Residue replacements in a minibinder against a Petrotoga DUF4351 domain-containing protein

The target was a DUF4351 domain-containing protein from Petrotoga, or possibly one domain of it: MTKIGTSLFEEGVEEGEKELTIKILNKRFGRKLTKELKAKIRKTDEKTIDYIGDNLLEITIEELKELLK

The starting design was an 83-residue minibinder: SMLERAIRIMLGTIAIMTNQPNINFLNRVVRKAKKKLKAAKKAGDKPKAADRQGVLDVLQEQVKVHKAAKKRSEDALAAAKAQ

Folding the sequences together gives this model.
Amino acid sequence: MTKIGTSLFEEGVEEGEKELTIKILNKRFGRKLTKELKAKIRKTDEKTIDYIGDNLLEITIEELKELLK
Amino acid sequence: SMLERAIRIMLGTIAIMTNQPNINFLNRVVRKAKKKLKAAKKAGDKPKAADRQGVLDVLQEQVKVHKAAKKRSEDALAAAKAQ
């Protein structure tokens, strides 16, 4: 796999995880998951998105806001 | 052309590789969501059970979407290889 091919794979996986996370949190929180919070999820780093994903069913809106602050 | 075939094979392979981790992630969360739904039903907590069912429905829809995307990528890859 070329260096470019590897980079596309990693970006695709991370982007997919973020969008899945947003869809699920949208269902859980409704309007509390604001456009601003969604933008912060999309900009956050790999460690943070992994943490959110591991706690997707338990995380509160307050924890989410604090984690993305 | 041979170049076009090589590019389509590479892109198809990347698409399949990208979809599989998302399917694996979703399946893990589905298992957790099913356990939480079962526990809420056993406890008689109707509001919590309804909430957990809603989340499970979203998760299962996303599994369906990603499996279909993977299937399309597999078919495209097979077609590219047959050229």
């Amino acid at each position: 796999m070329t260096k470019i091919g590897t980079s596309l794979f990693e970006e695709g996986v991370e982007e997919g995880e973020k969008e899945l996370t947003i869809k699920i949190l949208n269902k859980r929180f409704g309007r509390k998951l604001t456009k601003e919070l969604k933008a912060k999820i999309r900009k956050t780093d790999e460690k943070t998105i992994d943490y959110i994903g591991d706690n997707l069913l338990e995380i509160t809106i307050e924890e989410l806001k604090e984690l993305l602050k | 052309s041979m170049l076009e075939r090589a590019i389509r094979i590479m892109l198809g392979t990347i698409a399949i590789m990208t979809n599989q981790p998302n399917i694996n992630f979703l399946n893990r969360v589905v298992r957790k969501a099913k356990k939480k739904l079962k526990a809420a039903k056993k406890a008689g907590d109707k509001p919590k059970a309804a909430d957990r069912q809603g989340v499970l429905d979203v998760l299962q829809e996303q599994v369906k979407v990603h499996k279909a995307a993977k299937k399309r990528s597999e078919d495209a890859l097979a077609a590219a290889k047959a050229q």

All structures and effects on binding described here were predicted by computation, and none was measured.

In the first step, M17R left the binder's predicted hold on the target looser than that of the starting design. Met17, in the binder's first helix, lay against target Met1 and Phe9, and arginine reached the same residues. Elsewhere, binder Ile14 gained contact with target Gly5, while binder Thr18 lost target Val13. A charged group was probably a poor partner for the nonpolar side chains of Met1 and Phe9. The starting sequence remained the working design.

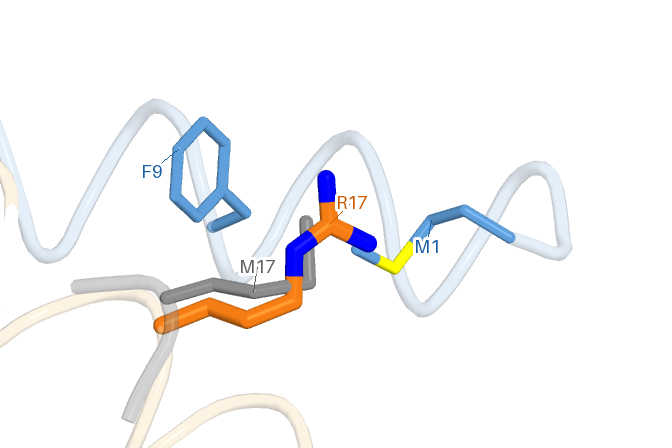
M17R beside target Met1 and Phe9, with the old side chain in gray, the new one in orange and the target's residues in blue. In every panel, a dashed line is a polar contact in that particular model; the text follows the consensus of the predictions, so the two can differ.

In the mutant I14V/N22I/V29M/K32R, computed target binding was diminished. Along the first helix, Val14 settled against target Leu8 and Phe9, and Arg32 formed a hydrogen bond to the backbone of target Asp54 and a salt bridge with Glu58. However, Ile22 lost the contact that asparagine had made with target Leu20, and Met29 only grazed target Gly53 and Leu57, whereas valine had rested on Leu56 and Leu57. The lost packing may have outweighed the gains, although no single replacement could be blamed. The set was dropped.

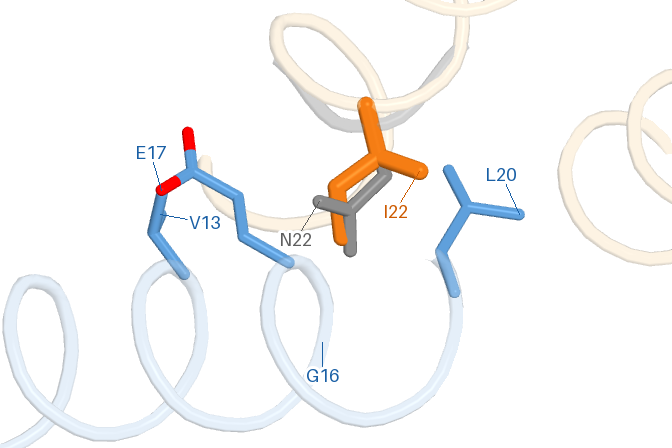
N22I with target Val13, Gly16, Glu17 and Leu20.

For A15K, the prediction was that binding went up. Neither alanine nor lysine at this first-helix position made steady contact with the target. The only new contact was between the neighboring binder Ile14 and target Phe9, so the effect may have been indirect, and the contacts offered no firm explanation. Lys15 entered the working design.

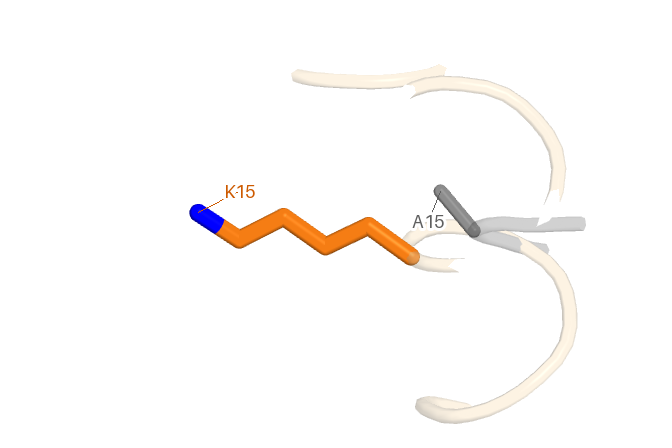
A15K on the binder, with no target residue near enough to be drawn.

Modelling of V29M/K32Y/K36W/V55E gave severely impaired binding to the target. In the working design, Val29 lay against target Leu56 and Leu57, Lys32 formed a hydrogen bond to the backbone of target Asp54, and Lys36 touched target Leu57 and formed a salt bridge with Glu58. Val55, in the second helix, sat at the edge of target Ile24, Lys27, Arg28 and Leu57. The variant could not be placed reliably on the target, so its contacts were unknown. Exchanging both lysines for bulky aromatic residues removed the charge needed for the salt bridge and may have crowded this patch, but the replacements were not tested separately. None was kept.

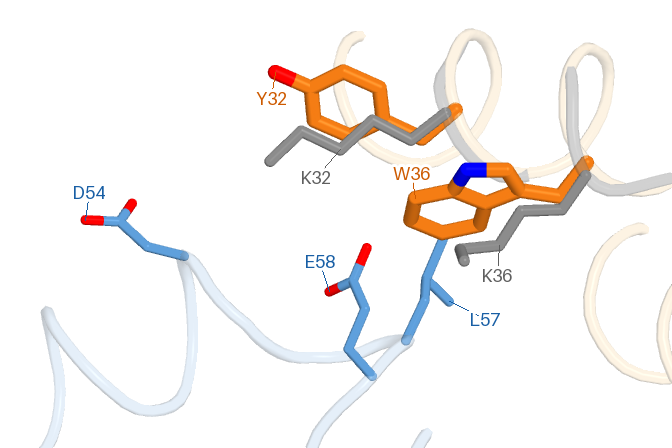
K36W and K32Y, laid onto the earlier design's pose, near target Asp54, Leu57 and Glu58.

M10F seemed to help binding in the prediction. Met10, early in the first helix, had no stable partner on the target, whereas phenylalanine lay against target Gly5. Binder Phe25 also gained contact with target Glu17. Glycine leaves the backbone of a helix exposed, and a flat, rigid ring plausibly covered that surface better than flexible methionine did. Phe10 was carried forward with Lys15.

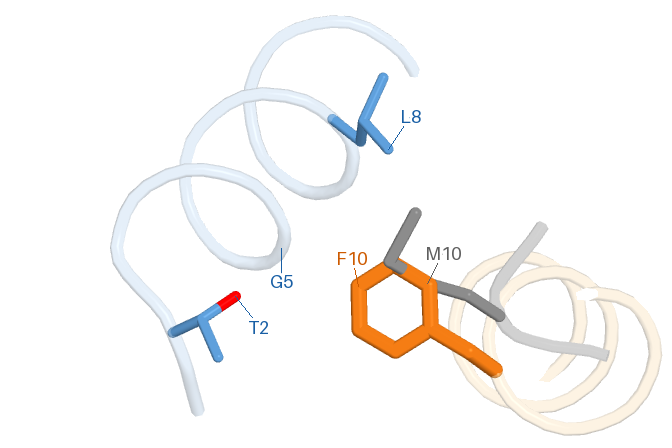
M10F with target Thr2, Gly5 and Leu8.

M17R, applied this time with Phe10 and Lys15 present, underperformed the working design by a wide margin in predicted binding. Arginine again took over methionine's contacts with target Met1 and Phe9, and binder Phe25 lost target Glu17. The result was consistent with a cost for placing charge on a nonpolar patch, although the small change in contacts did not account for its size. Met17 was retained.

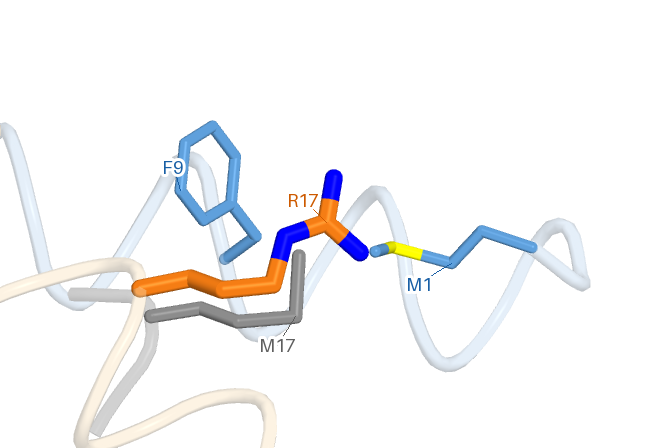
M17R next to target Met1 and Phe9.

T18I left the modelled hold on the target looser than that of the working design. Thr18, in the first helix, sat on target Gly12 and Val13. Isoleucine kept both and also reached target Phe9, but binder Ile14 lost its own contact with that ring. In this background the larger side chain may have displaced a neighbor and added little packing overall. The replacement was not adopted at this step.

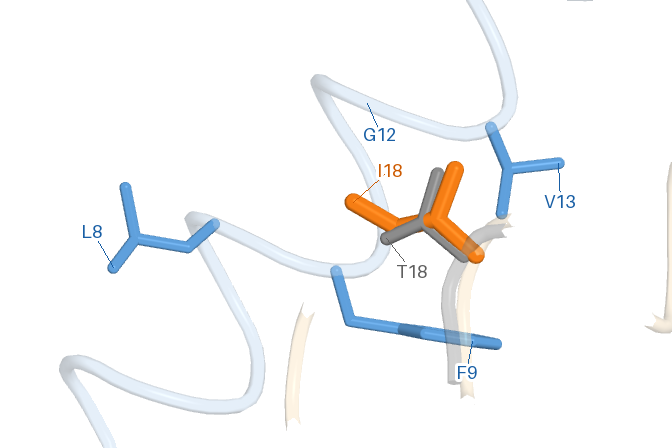
T18I with target Leu8, Phe9, Gly12 and Val13.

In the mutant L59A, predicted target binding was enhanced. Leu59, in the second helix, had touched target Ile24, and alanine made no lasting contact. The first helix rearranged its packing: binder Val29 moved from target Leu56 and Leu57 to Ile24, binder Phe25 reached target Leu56, and binder Ala33 met target Leu57. Removing bulk may have let the surrounding residues seat more comfortably on this hydrophobic surface, even at the price of a direct contact. Ala59 joined the working design.

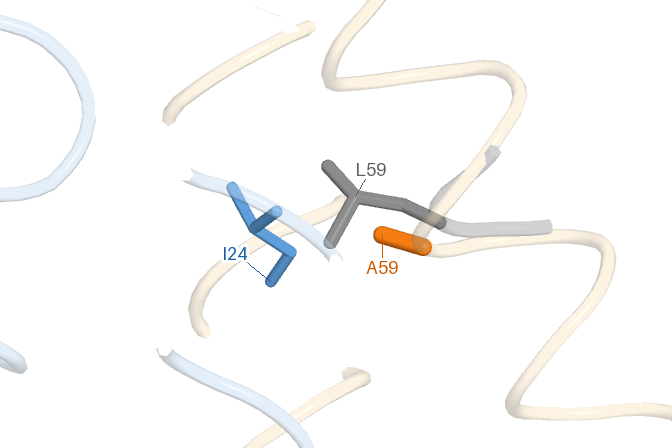
L59A beside target Ile24.

For N22L, the computed call was that binding stayed flat. Asn22, in the first helix, contacted target Gly16 and Leu20, and leucine extended this to Val13 and Glu17. At the same time, binder Phe25 lost target Leu56. The nonpolar side chain appeared to fit, with its wider reach perhaps offset by the loss nearby. The working design was unchanged.

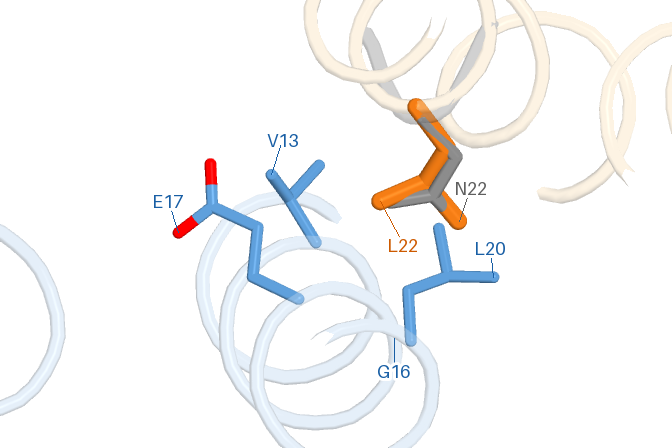
N22L among target Val13, Gly16, Glu17 and Leu20.

Modelling of T18I/P21A/N22L/V30I gave improved binding to the target. Ile18 covered target Phe9, Gly12 and Val13, as threonine did by this stage, and Ala21 kept proline's contacts with target Phe9 and Val13. Leu22 added target Glu17 to Gly16 and Leu20, while binder position 30 had no steady contact before or after. Binder Phe25, Val29 and His66 lost contact with target Leu56, Ile24 and Leu20, respectively.

The contacts alone did not explain the gain. Proline lacks the backbone amide hydrogen that a regular helix needs, so alanine may have relaxed the first helix and better presented the nonpolar residues around it. T18I alone had been unfavorable in an earlier background and N22L alone neutral, which suggested a role for the other replacements or for the combination, without isolating any of them. All four were carried forward.

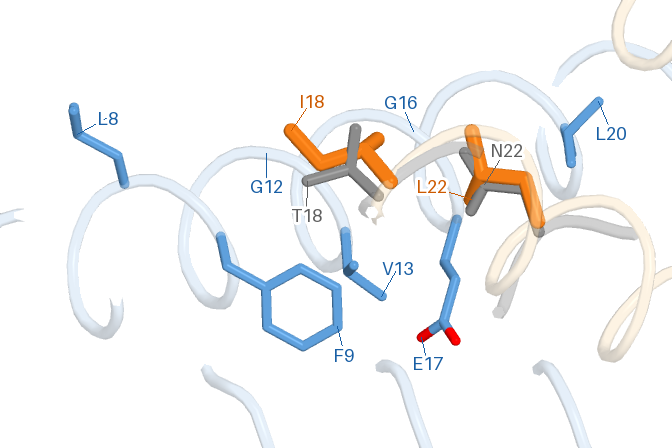
T18I and N22L along target Leu8, Phe9, Gly12, Val13, Gly16, Glu17 and Leu20.

I18L seemed neutral for predicted binding. Leucine stayed on target Gly12 and Val13 but did not keep isoleucine's contact with Phe9. Binder Val29 regained target Ile24, while binder Ala21 lost target Val13 and binder Phe25 lost target Gly53. The site apparently accepted either branching pattern at this size, and Ile18 was kept.

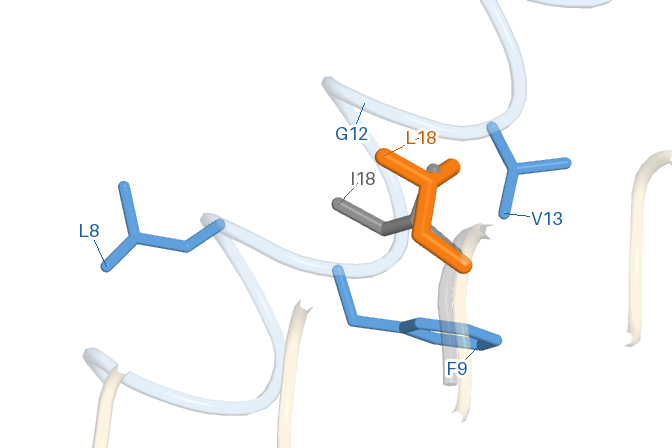
I18L with target Leu8, Phe9, Gly12 and Val13.

The replacement Q62W matched the working design in computed binding. Gln62, in the second helix, rested against target Leu20 and Lys23, and tryptophan had the same partners. Binder His66 recovered target Leu20, while binder Phe25 lost target Gly53. There seemed to be room for the large ring, but it reached no new target residue. Gln62 stayed.

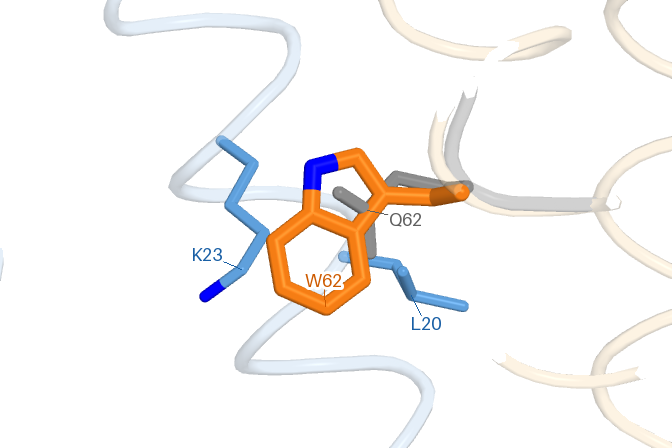
Q62W beside target Leu20 and Lys23.

F25V left the predicted hold on the target about as it was. Phe25, in the first helix, spanned target Glu17, Leu20 and Gly53, whereas valine only brushed Glu17. Binder Leu22 gained target Val13, and binder Lys32 lost its hydrogen bond to the backbone of target Asp54. These losses would have suggested a penalty, so the ring and the hydrogen bond may have contributed less than the structure implied. Valine was not adopted.

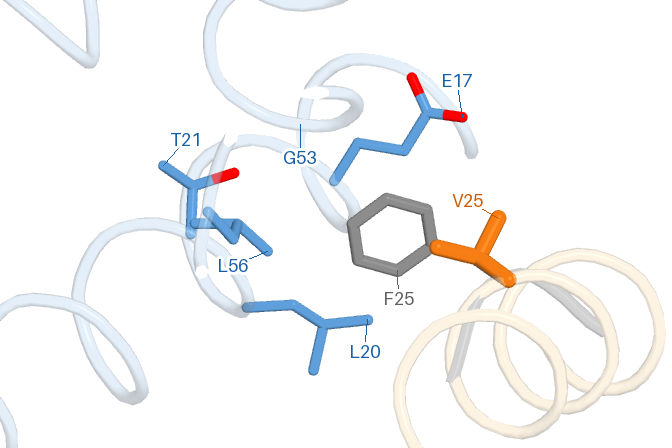
F25V with target Glu17, Leu20, Thr21, Gly53 and Leu56.

In the mutant M17R/I18T/R28K/A39E, modelled target binding was preserved. Arg17 remained against target Met1 and Phe9, and Thr18 kept target Gly12 and Val13 but gave up Phe9. Binder positions 28 and 39, also in the first helix, had no steady contact in either form, and binder Lys36 lost its packing against target Glu58. Because M17R alone had twice been unfavorable, its cost appeared to depend on the surrounding sequence. Either the accompanying replacements or those adopted in the meantime could have compensated, and the contacts did not show which. The set was not kept.

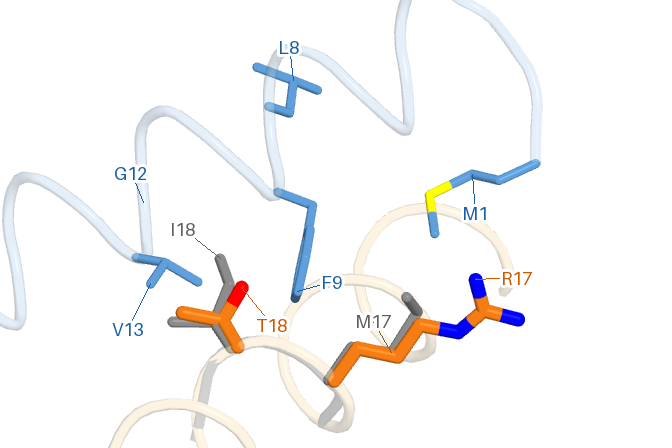
I18T and M17R with target Met1, Leu8, Phe9, Gly12 and Val13.

For R52H, the prediction was that binding remained flat. Arg52, in the second helix, lay against target Leu57 and formed a hydrogen bond to its backbone, but it also sat near the like charge of target Arg28. Histidine made only glancing contact with Leu57. Relief of the repulsion may have balanced the lost interactions. Arg52 was retained.

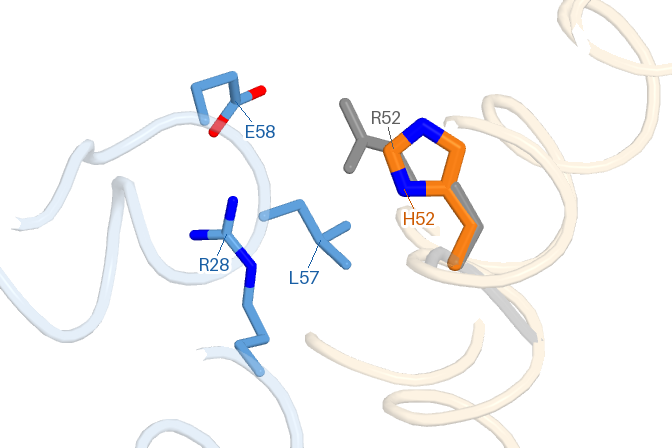
R52H near target Arg28, Leu57 and Glu58.

Modelling of M17S gave essentially unaltered binding to the target. Serine kept contact with target Phe9 but no longer reached Met1. Methionine's long nonpolar side chain therefore seemed dispensable in this background, and the earlier penalties for arginine more likely reflected its charge or bulk than the absence of methionine. Met17 stayed in the working design.

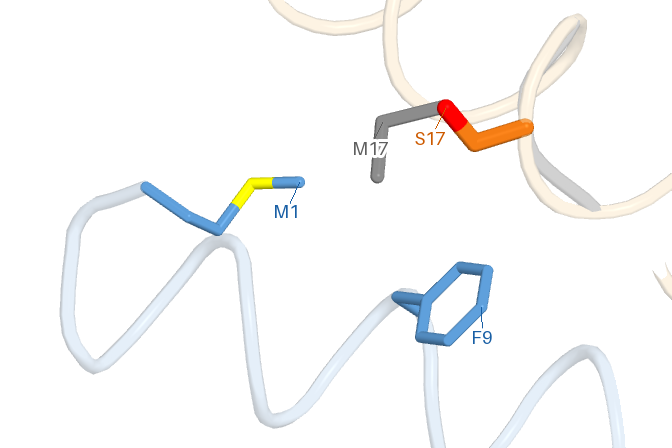
M17S beside target Met1 and Phe9.

The best design overall carried M10F/A15K/T18I/P21A/N22L/V30I/L59A. It was predicted to bind far better than the starting design, and its interface was modelled with confidence.

Its sequence was: SMLERAIRIFLGTIKIMINQALINFLNRVIRKAKKKLKAAKKAGDKPKAADRQGVLDVAQEQVKVHKAAKKRSEDALAAAKAQ

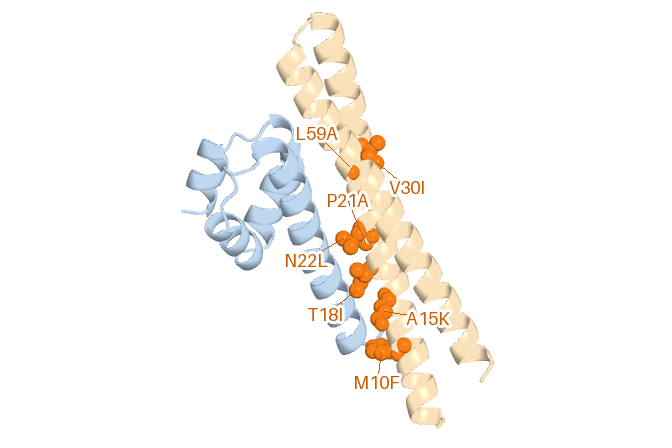
The whole final complex, with the target in pale blue, the binder in pale orange and the side chains that differ from the start as orange spheres.

Taken together, the predictions favored a largely nonpolar face on the binder's first helix, laid along the target helix from Ile4 to Leu20, where Gly5, Gly12 and Gly16 leave the backbone exposed. An aromatic ring was preferred to methionine at binder position 10 and finally covered target Ile4, Gly5 and Leu8. Binder Ile14, Met17, Ile18 and Ala21 surrounded target Phe9, while binder Leu22, Phe25 and Leu26 met target Leu20. Branched nonpolar residues at 18 and 22 were favored as part of a set with Ala21 and Ile30, and lysine was favored at 15 despite having no steady contact.

Further along, the modelled interface was more polar. Binder Lys32 bonded to the backbone of target Asp54, and salt bridges joined binder Lys36 to target Glu58 and binder Asp51 to target Arg28. In the second helix, Val55 and Val58 covered target Ile24, and small alanine was preferred to leucine at 59. Serine at 17, leucine at 18, valine at 25, histidine at 52 and tryptophan at 62 were each tolerated without predicted benefit. The predictions argued against introducing Arg17 or Ile18 alone, and against both sets that included Met29, most strongly the one that also put aromatic residues at 32 and 36 and glutamate at 55.